# Minibinder variants against an AraC effector-binding domain

The binder covered a largely helical face of its target, an AraC effector-binding domain-containing protein from Bacilli. One target helix ran through the site, presenting isoleucine and tyrosine side chains between acidic residues at either end. Beside it lay strands carrying further acidic groups, an aromatic loop and a second helical patch.

Target sequence: MLLKDVEKVHKQKMKFIGFSTKASLNEDIQFNIVKNLREQILTQLPLIKNRLNDSIFLIQVYEEEEWTPDTPYTHMVAVEVKDFSVVPNAMITHTIPNGEFLVFKHRGPEENIDSTYIAMNEWLEENNYVAPRLFDIEQWEDLTAMNNHDHIIKIYIPL

Starting binder, 92 residues: RYQWVRYAMSLVKDMDKEFRKKVYRLMAKVVDLYYYGYNGKEAKKIAKDMVADFIAENGVTSEEQKRALKKIVVFLLLQYFADFEPTAEDLQ

The binder's N-terminus and first helix sat between the target helix spanning E110 to E126 and the target loop around W67. Its second helix followed the same target helix, while its fourth reached target I29, P69 and D114.

All structures and binding outcomes here were computed, and none was measured experimentally. Each variant was made from, and compared with, the baseline, meaning the best design at that point.

## Q3A

With Q3A, in the binder's first helix, the modelled interaction got much stronger. The glutamine had rested against target Y62 and W67, whereas alanine lay against W67 and Y73. Binder F75 also gained contact with target L25. A small side chain probably fitted this aromatic surface better and spared it a partly buried polar amide. The edit was carried forward into the baseline.

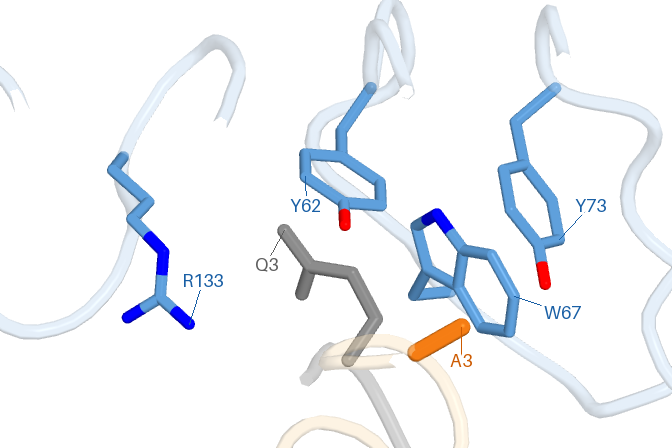
Q3A with target Y62, W67 and Y73, showing the old side chain in gray, the new one in orange and target residues in blue. Here and below, any dashes link polar atoms that lie close in one sampled model; some don't hold up in repeat predictions, and the text doesn't count them.

## R1L

R1L, at the binder's N-terminus, was predicted to diminish binding. Arginine had formed salt bridges with target E110 and E138 while lying along I113 and Y117. Leucine kept the Y117 contact and a backbone hydrogen bond to target Q60, but could not pair with the acids. Those pairings apparently outweighed any repulsion between the arginine and nearby target R38, and R1 stayed.

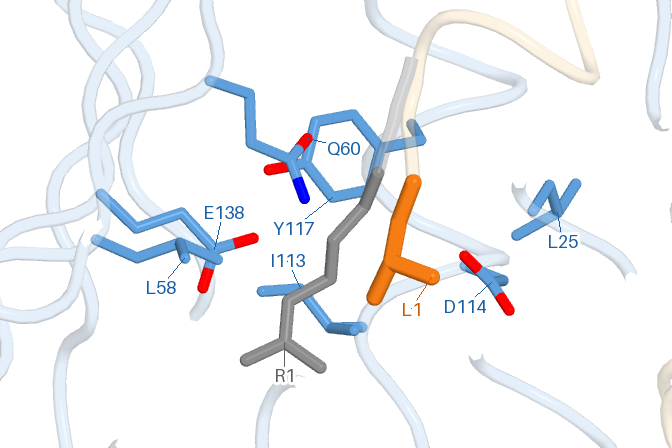
R1L among target Q60, I113, Y117 and E138.

## V31H

Placing histidine in the second helix, V31H, weakened the modelled interaction. Valine had met target I118, while histidine lay against target N112 and S115 instead. Trading a nonpolar contact for polar neighbours, with no hydrogen bond to either, was the likely cost. The baseline kept valine.

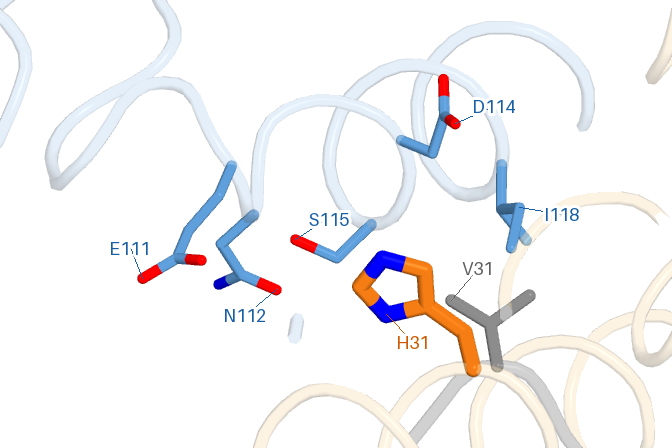
V31H beside target N112, S115 and I118.

## R1Y

The R1Y variant had weaker predicted binding than the baseline and was set aside. Tyrosine found different partners, touching target L25, V34 and Q60 and hydrogen bonding to D28. It gave up the salt bridges to target E110 and E138, along with the contacts at I113 and Y117. The new arrangement seemed a poor substitute for a cation near those acids.

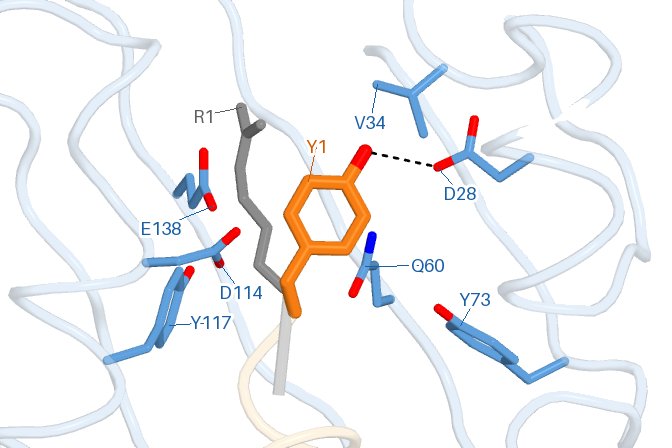
R1Y with target D28, V34, Q60, Y117 and E138.

## R20Y

Predicted binding fell sharply with R20Y, in the second helix. Arginine had made a salt bridge with target E125, which the neutral tyrosine only grazed. Binder Y24, a helical turn away, also lost its hydrogen bond to the backbone of target N121. New contacts from binder M27 and Q79 did not compensate, suggesting that the charge pair helped secure this end of the helix. The edit was dropped.

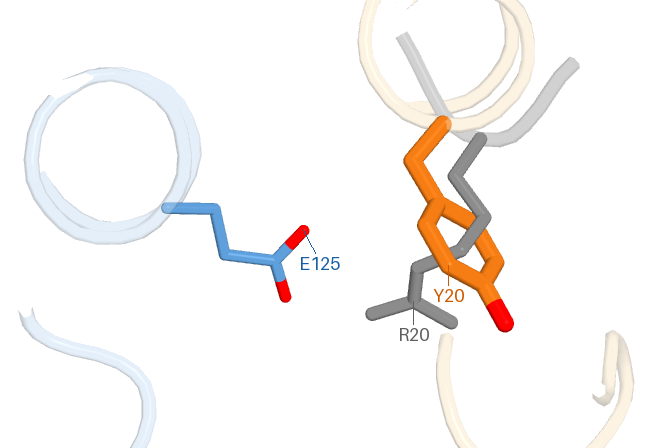
R20Y next to target E125.

## R1V

R1V made the modelled interaction weaker, leaving the baseline unchanged. The short, branched valine sat against target L25 and Y73, with neither arginine's salt bridges nor the backbone hydrogen bond to target Q60. As with leucine and tyrosine, nonpolar contact appeared unable to replace the pairing with target E110 and E138.

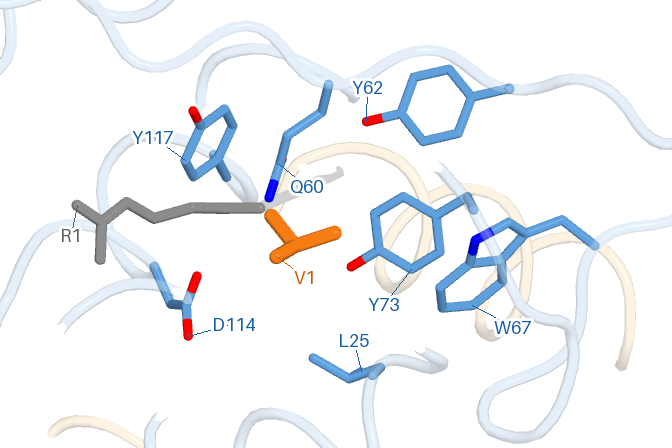
R1V among target L25, Q60, Y73 and Y117.

## R6K

The conservative edit R6K, in the first helix, was predicted to boost binding. Lysine kept arginine's contact with target W67 but lost its hydrogen bond to the backbone of target E64. Elsewhere, binder R1 gained a backbone hydrogen bond to target Y117, and binder Y24 lost its bond to the backbone of target N121. These exchanges did not clearly explain the gain. R6K joined Q3A in the baseline.

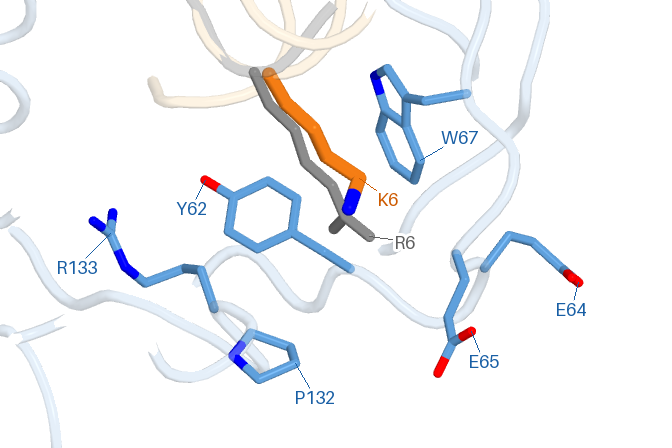
R6K with target E64, W67, P132 and R133.

## V5S

The modelled interaction became much weaker with V5S, in the first helix. Valine had leaned on target N121, and serine hydrogen bonded to it instead. Meanwhile, the backbone hydrogen bonds from binder Y2 to target Y62 and from binder A3 to target W67 disappeared. The smaller, polar residue may have shifted the helix and loosened its hold on the aromatic loop. Valine was retained.

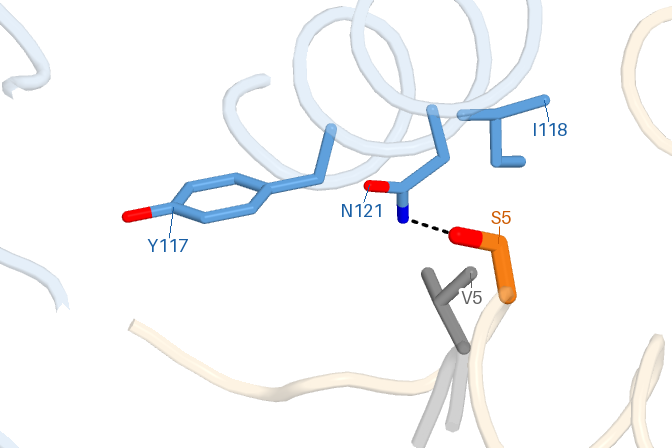
V5S beside target Y117, I118 and N121.

## A28W

A28W, in the second helix, diminished predicted binding and was not kept. Alanine had touched target I118, and tryptophan preserved that contact while extending to target M1 and S115. The added contacts did not account for the decline, although a large, rigid ring may have been awkward to accommodate between the helices.

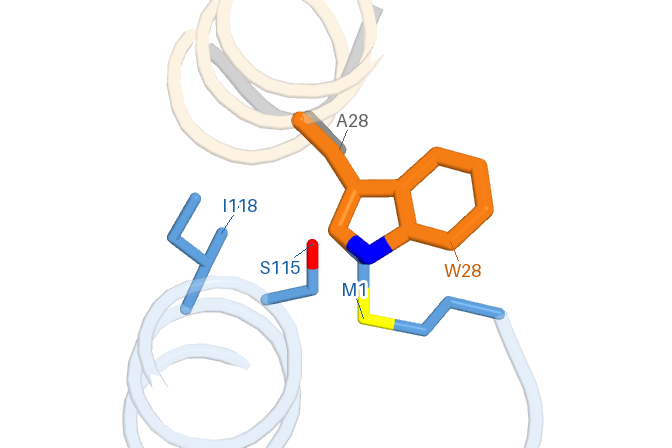
A28W with target M1, S115 and I118.

## Q79I

In the fourth helix, Q79I was predicted to diminish binding greatly. In the baseline, glutamine had only brushed target L25 and D114, whereas isoleucine settled against target I29. Across the interface, binder R1 no longer rested on target E110 and lost its backbone hydrogen bond to Y117. The local hydrophobic gain may therefore have come with a less favorable seating of the whole binder. Q79 stayed.

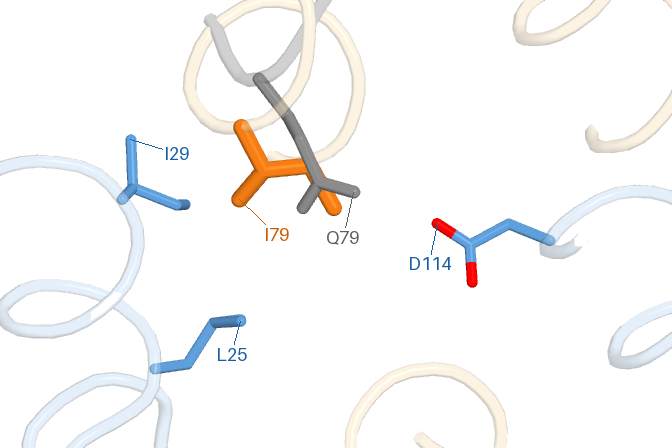
Q79I near target L25, I29 and D114.

## Y24R

Y24R, in the second helix, gave a weaker modelled interaction. Tyrosine had spanned target I118, N121, E122 and E125, hydrogen bonding to E125. Arginine covered much the same surface, with a salt bridge to E125 and a hydrogen bond to N121. However, binder Y2 and A3 lost their backbone hydrogen bonds to the target's aromatic loop. The ring's shape perhaps mattered more than added charge, and the baseline kept tyrosine.

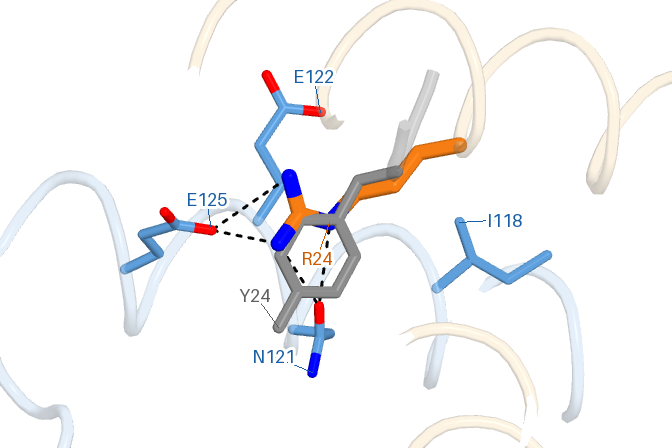
Y24R against target I118, N121, E122 and E125.

## R20T

A large drop in predicted binding followed R20T, which was discarded. Threonine, short and uncharged, scarcely reached target E125, so the salt bridge was gone. Binder K17 also lost its contacts with target E126. Since both a large and a small neutral residue fared badly here, the missing charge pair was the simplest explanation.

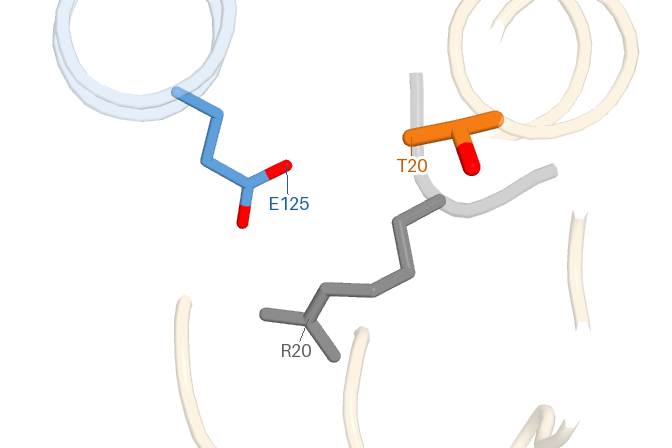
R20T beside target E125.

## D32Q

D32Q, in the second helix, left the modelled interaction about as strong as before. Aspartate and glutamine each made only glancing contact with target S115. Removing a negative charge might have suited this acidic surface, but the position seemed too loosely engaged for that to matter. The baseline retained D32.

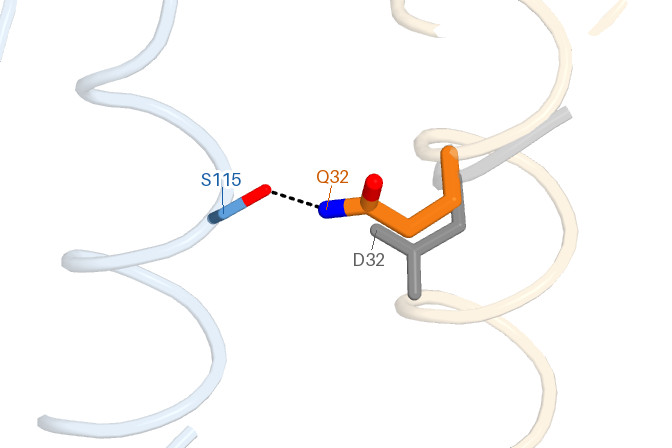
D32Q near target S115.

## A28K

Predicted binding was essentially unchanged by A28K, so alanine remained. Lysine maintained the contact with target I118 and reached target M1, but formed no salt bridge. Set beside A28W, this suggested that the position could accept a long, flexible chain more readily than a bulky ring, while gaining nothing from the extra reach.

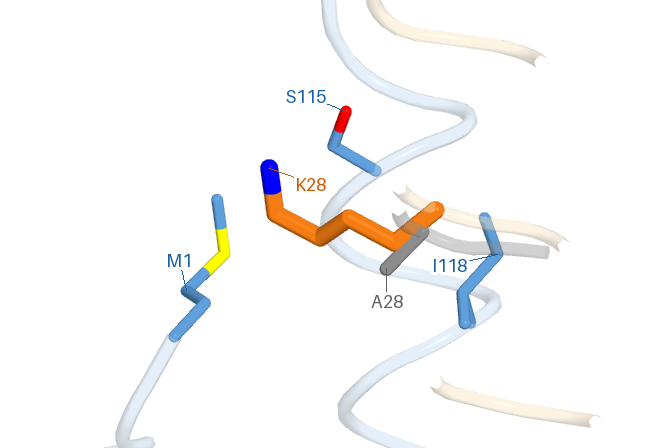
A28K with target M1, S115 and I118.

## K6P

K6P made the modelled interaction far weaker. Lysine had lain against target W67, while proline touched target N121 instead, and binder Y2 lost its contacts with target Y62 and N121. Proline lacks the backbone amide hydrogen used in helical bonding, so it probably distorted the first helix where it met the target. The baseline kept K6.

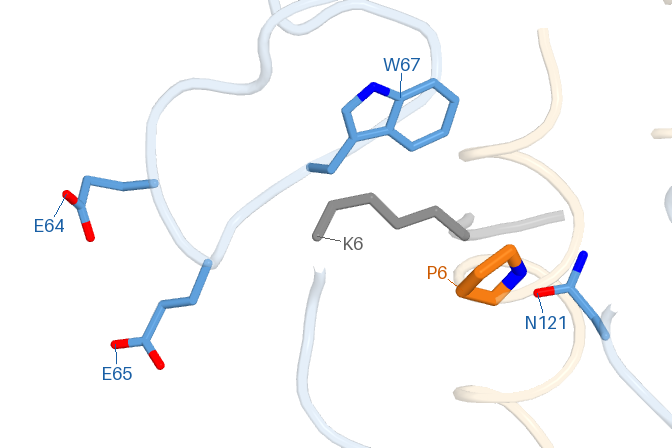
K6P among target E64, E65, W67 and N121.

## W4L

With W4L, in the first helix, the modelled interaction got stronger. Tryptophan had contacted target L25, D114 and I118 and hydrogen bonded to D114, whereas leucine merely skimmed L25 and D114. Its neighbours rearranged: binder Y2 gained contact with target Y117, binder V5 reached target I118, and the backbone of binder R1 bonded to target D114 in place of Q60 and Y117. Removing bulk plausibly let the helix sit better despite the lost direct contacts. W4L was carried forward.

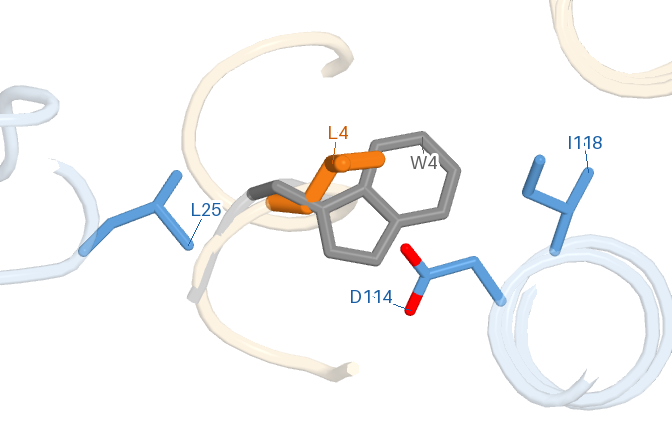
W4L beside target L25, D114 and I118.

## R1K

R1K was predicted to diminish binding and was not adopted. Lysine lay along target I113, D114 and Y117, with a backbone hydrogen bond to Q60. Although still positive, it did not reproduce arginine's salt bridges to target E110 and E138. Charge alone thus seemed insufficient, and the longer reach and broad guanidinium group of arginine were probably needed to engage both acids.

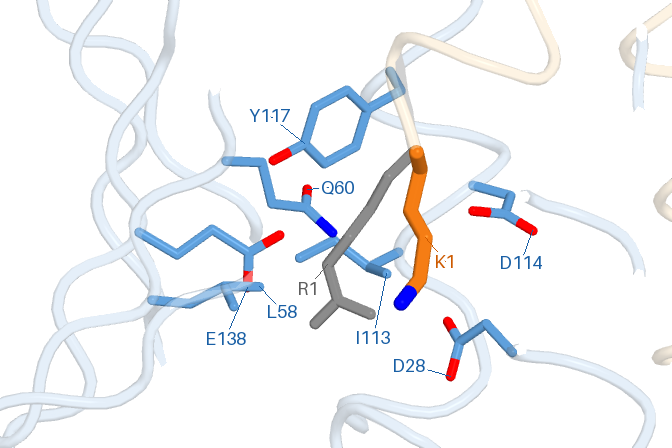
R1K with target Q60, I113, D114, Y117 and E138.

## A82P

A82P, in a binder loop, made no appreciable difference to predicted binding. Neither alanine nor proline held a consistent contact with the target. A loop outside the interface presumably tolerated proline more easily than the first helix had. The edit was not carried forward.

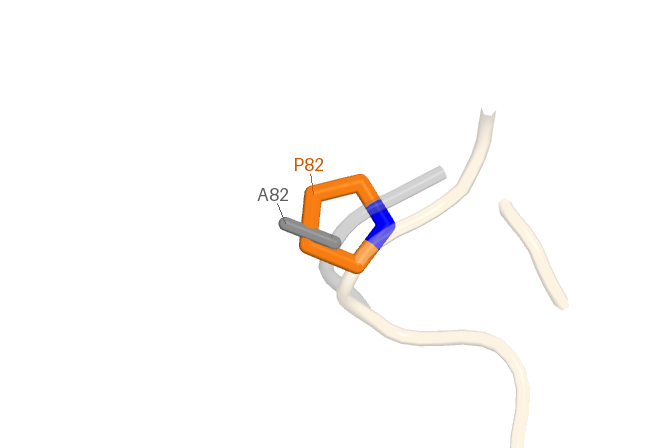
A82P, with no target residue close enough to be drawn.

## The design with Q3A, W4L and R6K

The best design overall combined Q3A, W4L and R6K, all in the first helix. Its modelled interaction was much stronger than that of the starting binder, and its interface was predicted with confidence.

Final binder sequence: RYALVKYAMSLVKDMDKEFRKKVYRLMAKVVDLYYYGYNGKEAKKIAKDMVADFIAENGVTSEEQKRALKKIVVFLLLQYFADFEPTAEDLQ

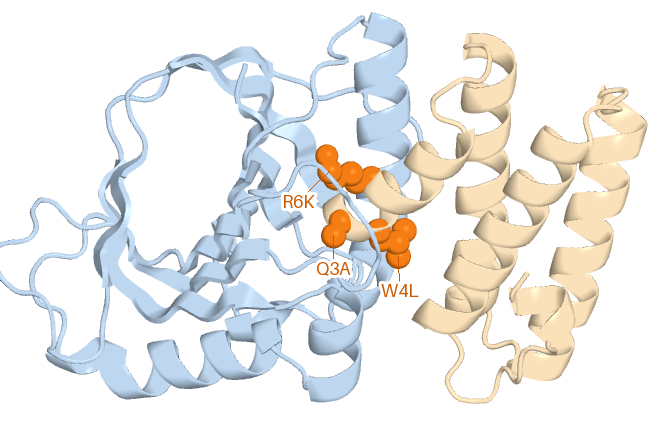
The final complex, with the target in pale blue, the binder in pale orange and the side chains changed by Q3A, W4L and R6K as orange spheres.

## What the predictions favored on this surface

The predictions favored an arginine at each end of the central target helix: binder R1 pairing with target E110 and E138, and binder R20 with target E125. Every replacement tried lost those salt bridges, including lysine at position 1, and the neutral replacements at position 20 were especially costly.

In the binder's first helix, fit appeared to count for more than side-chain size. The preferred residues were a small alanine at position 3 against target W67 and Y73, leucine over tryptophan at 4, nonpolar valine over serine at 5, and lysine over arginine at 6.

Along the second helix, the models favored aromatic Y24 across target I118, N121, E122 and E125, and nonpolar V31 on I118. In the fourth they preferred glutamine to isoleucine at position 79, where it hydrogen bonded to target N26 in the final design. Binder Y2, Y7, Y35, F75 and Y80 also lined the interface, but their importance was untested.

Lysine at binder position 28, glutamine at 32 and proline at 82 were tolerated without benefit. The predictions argued against replacing either anchoring arginine, putting proline at position 6, placing a bulky ring at 28, or exchanging the interface valines at 5 and 31 for polar residues.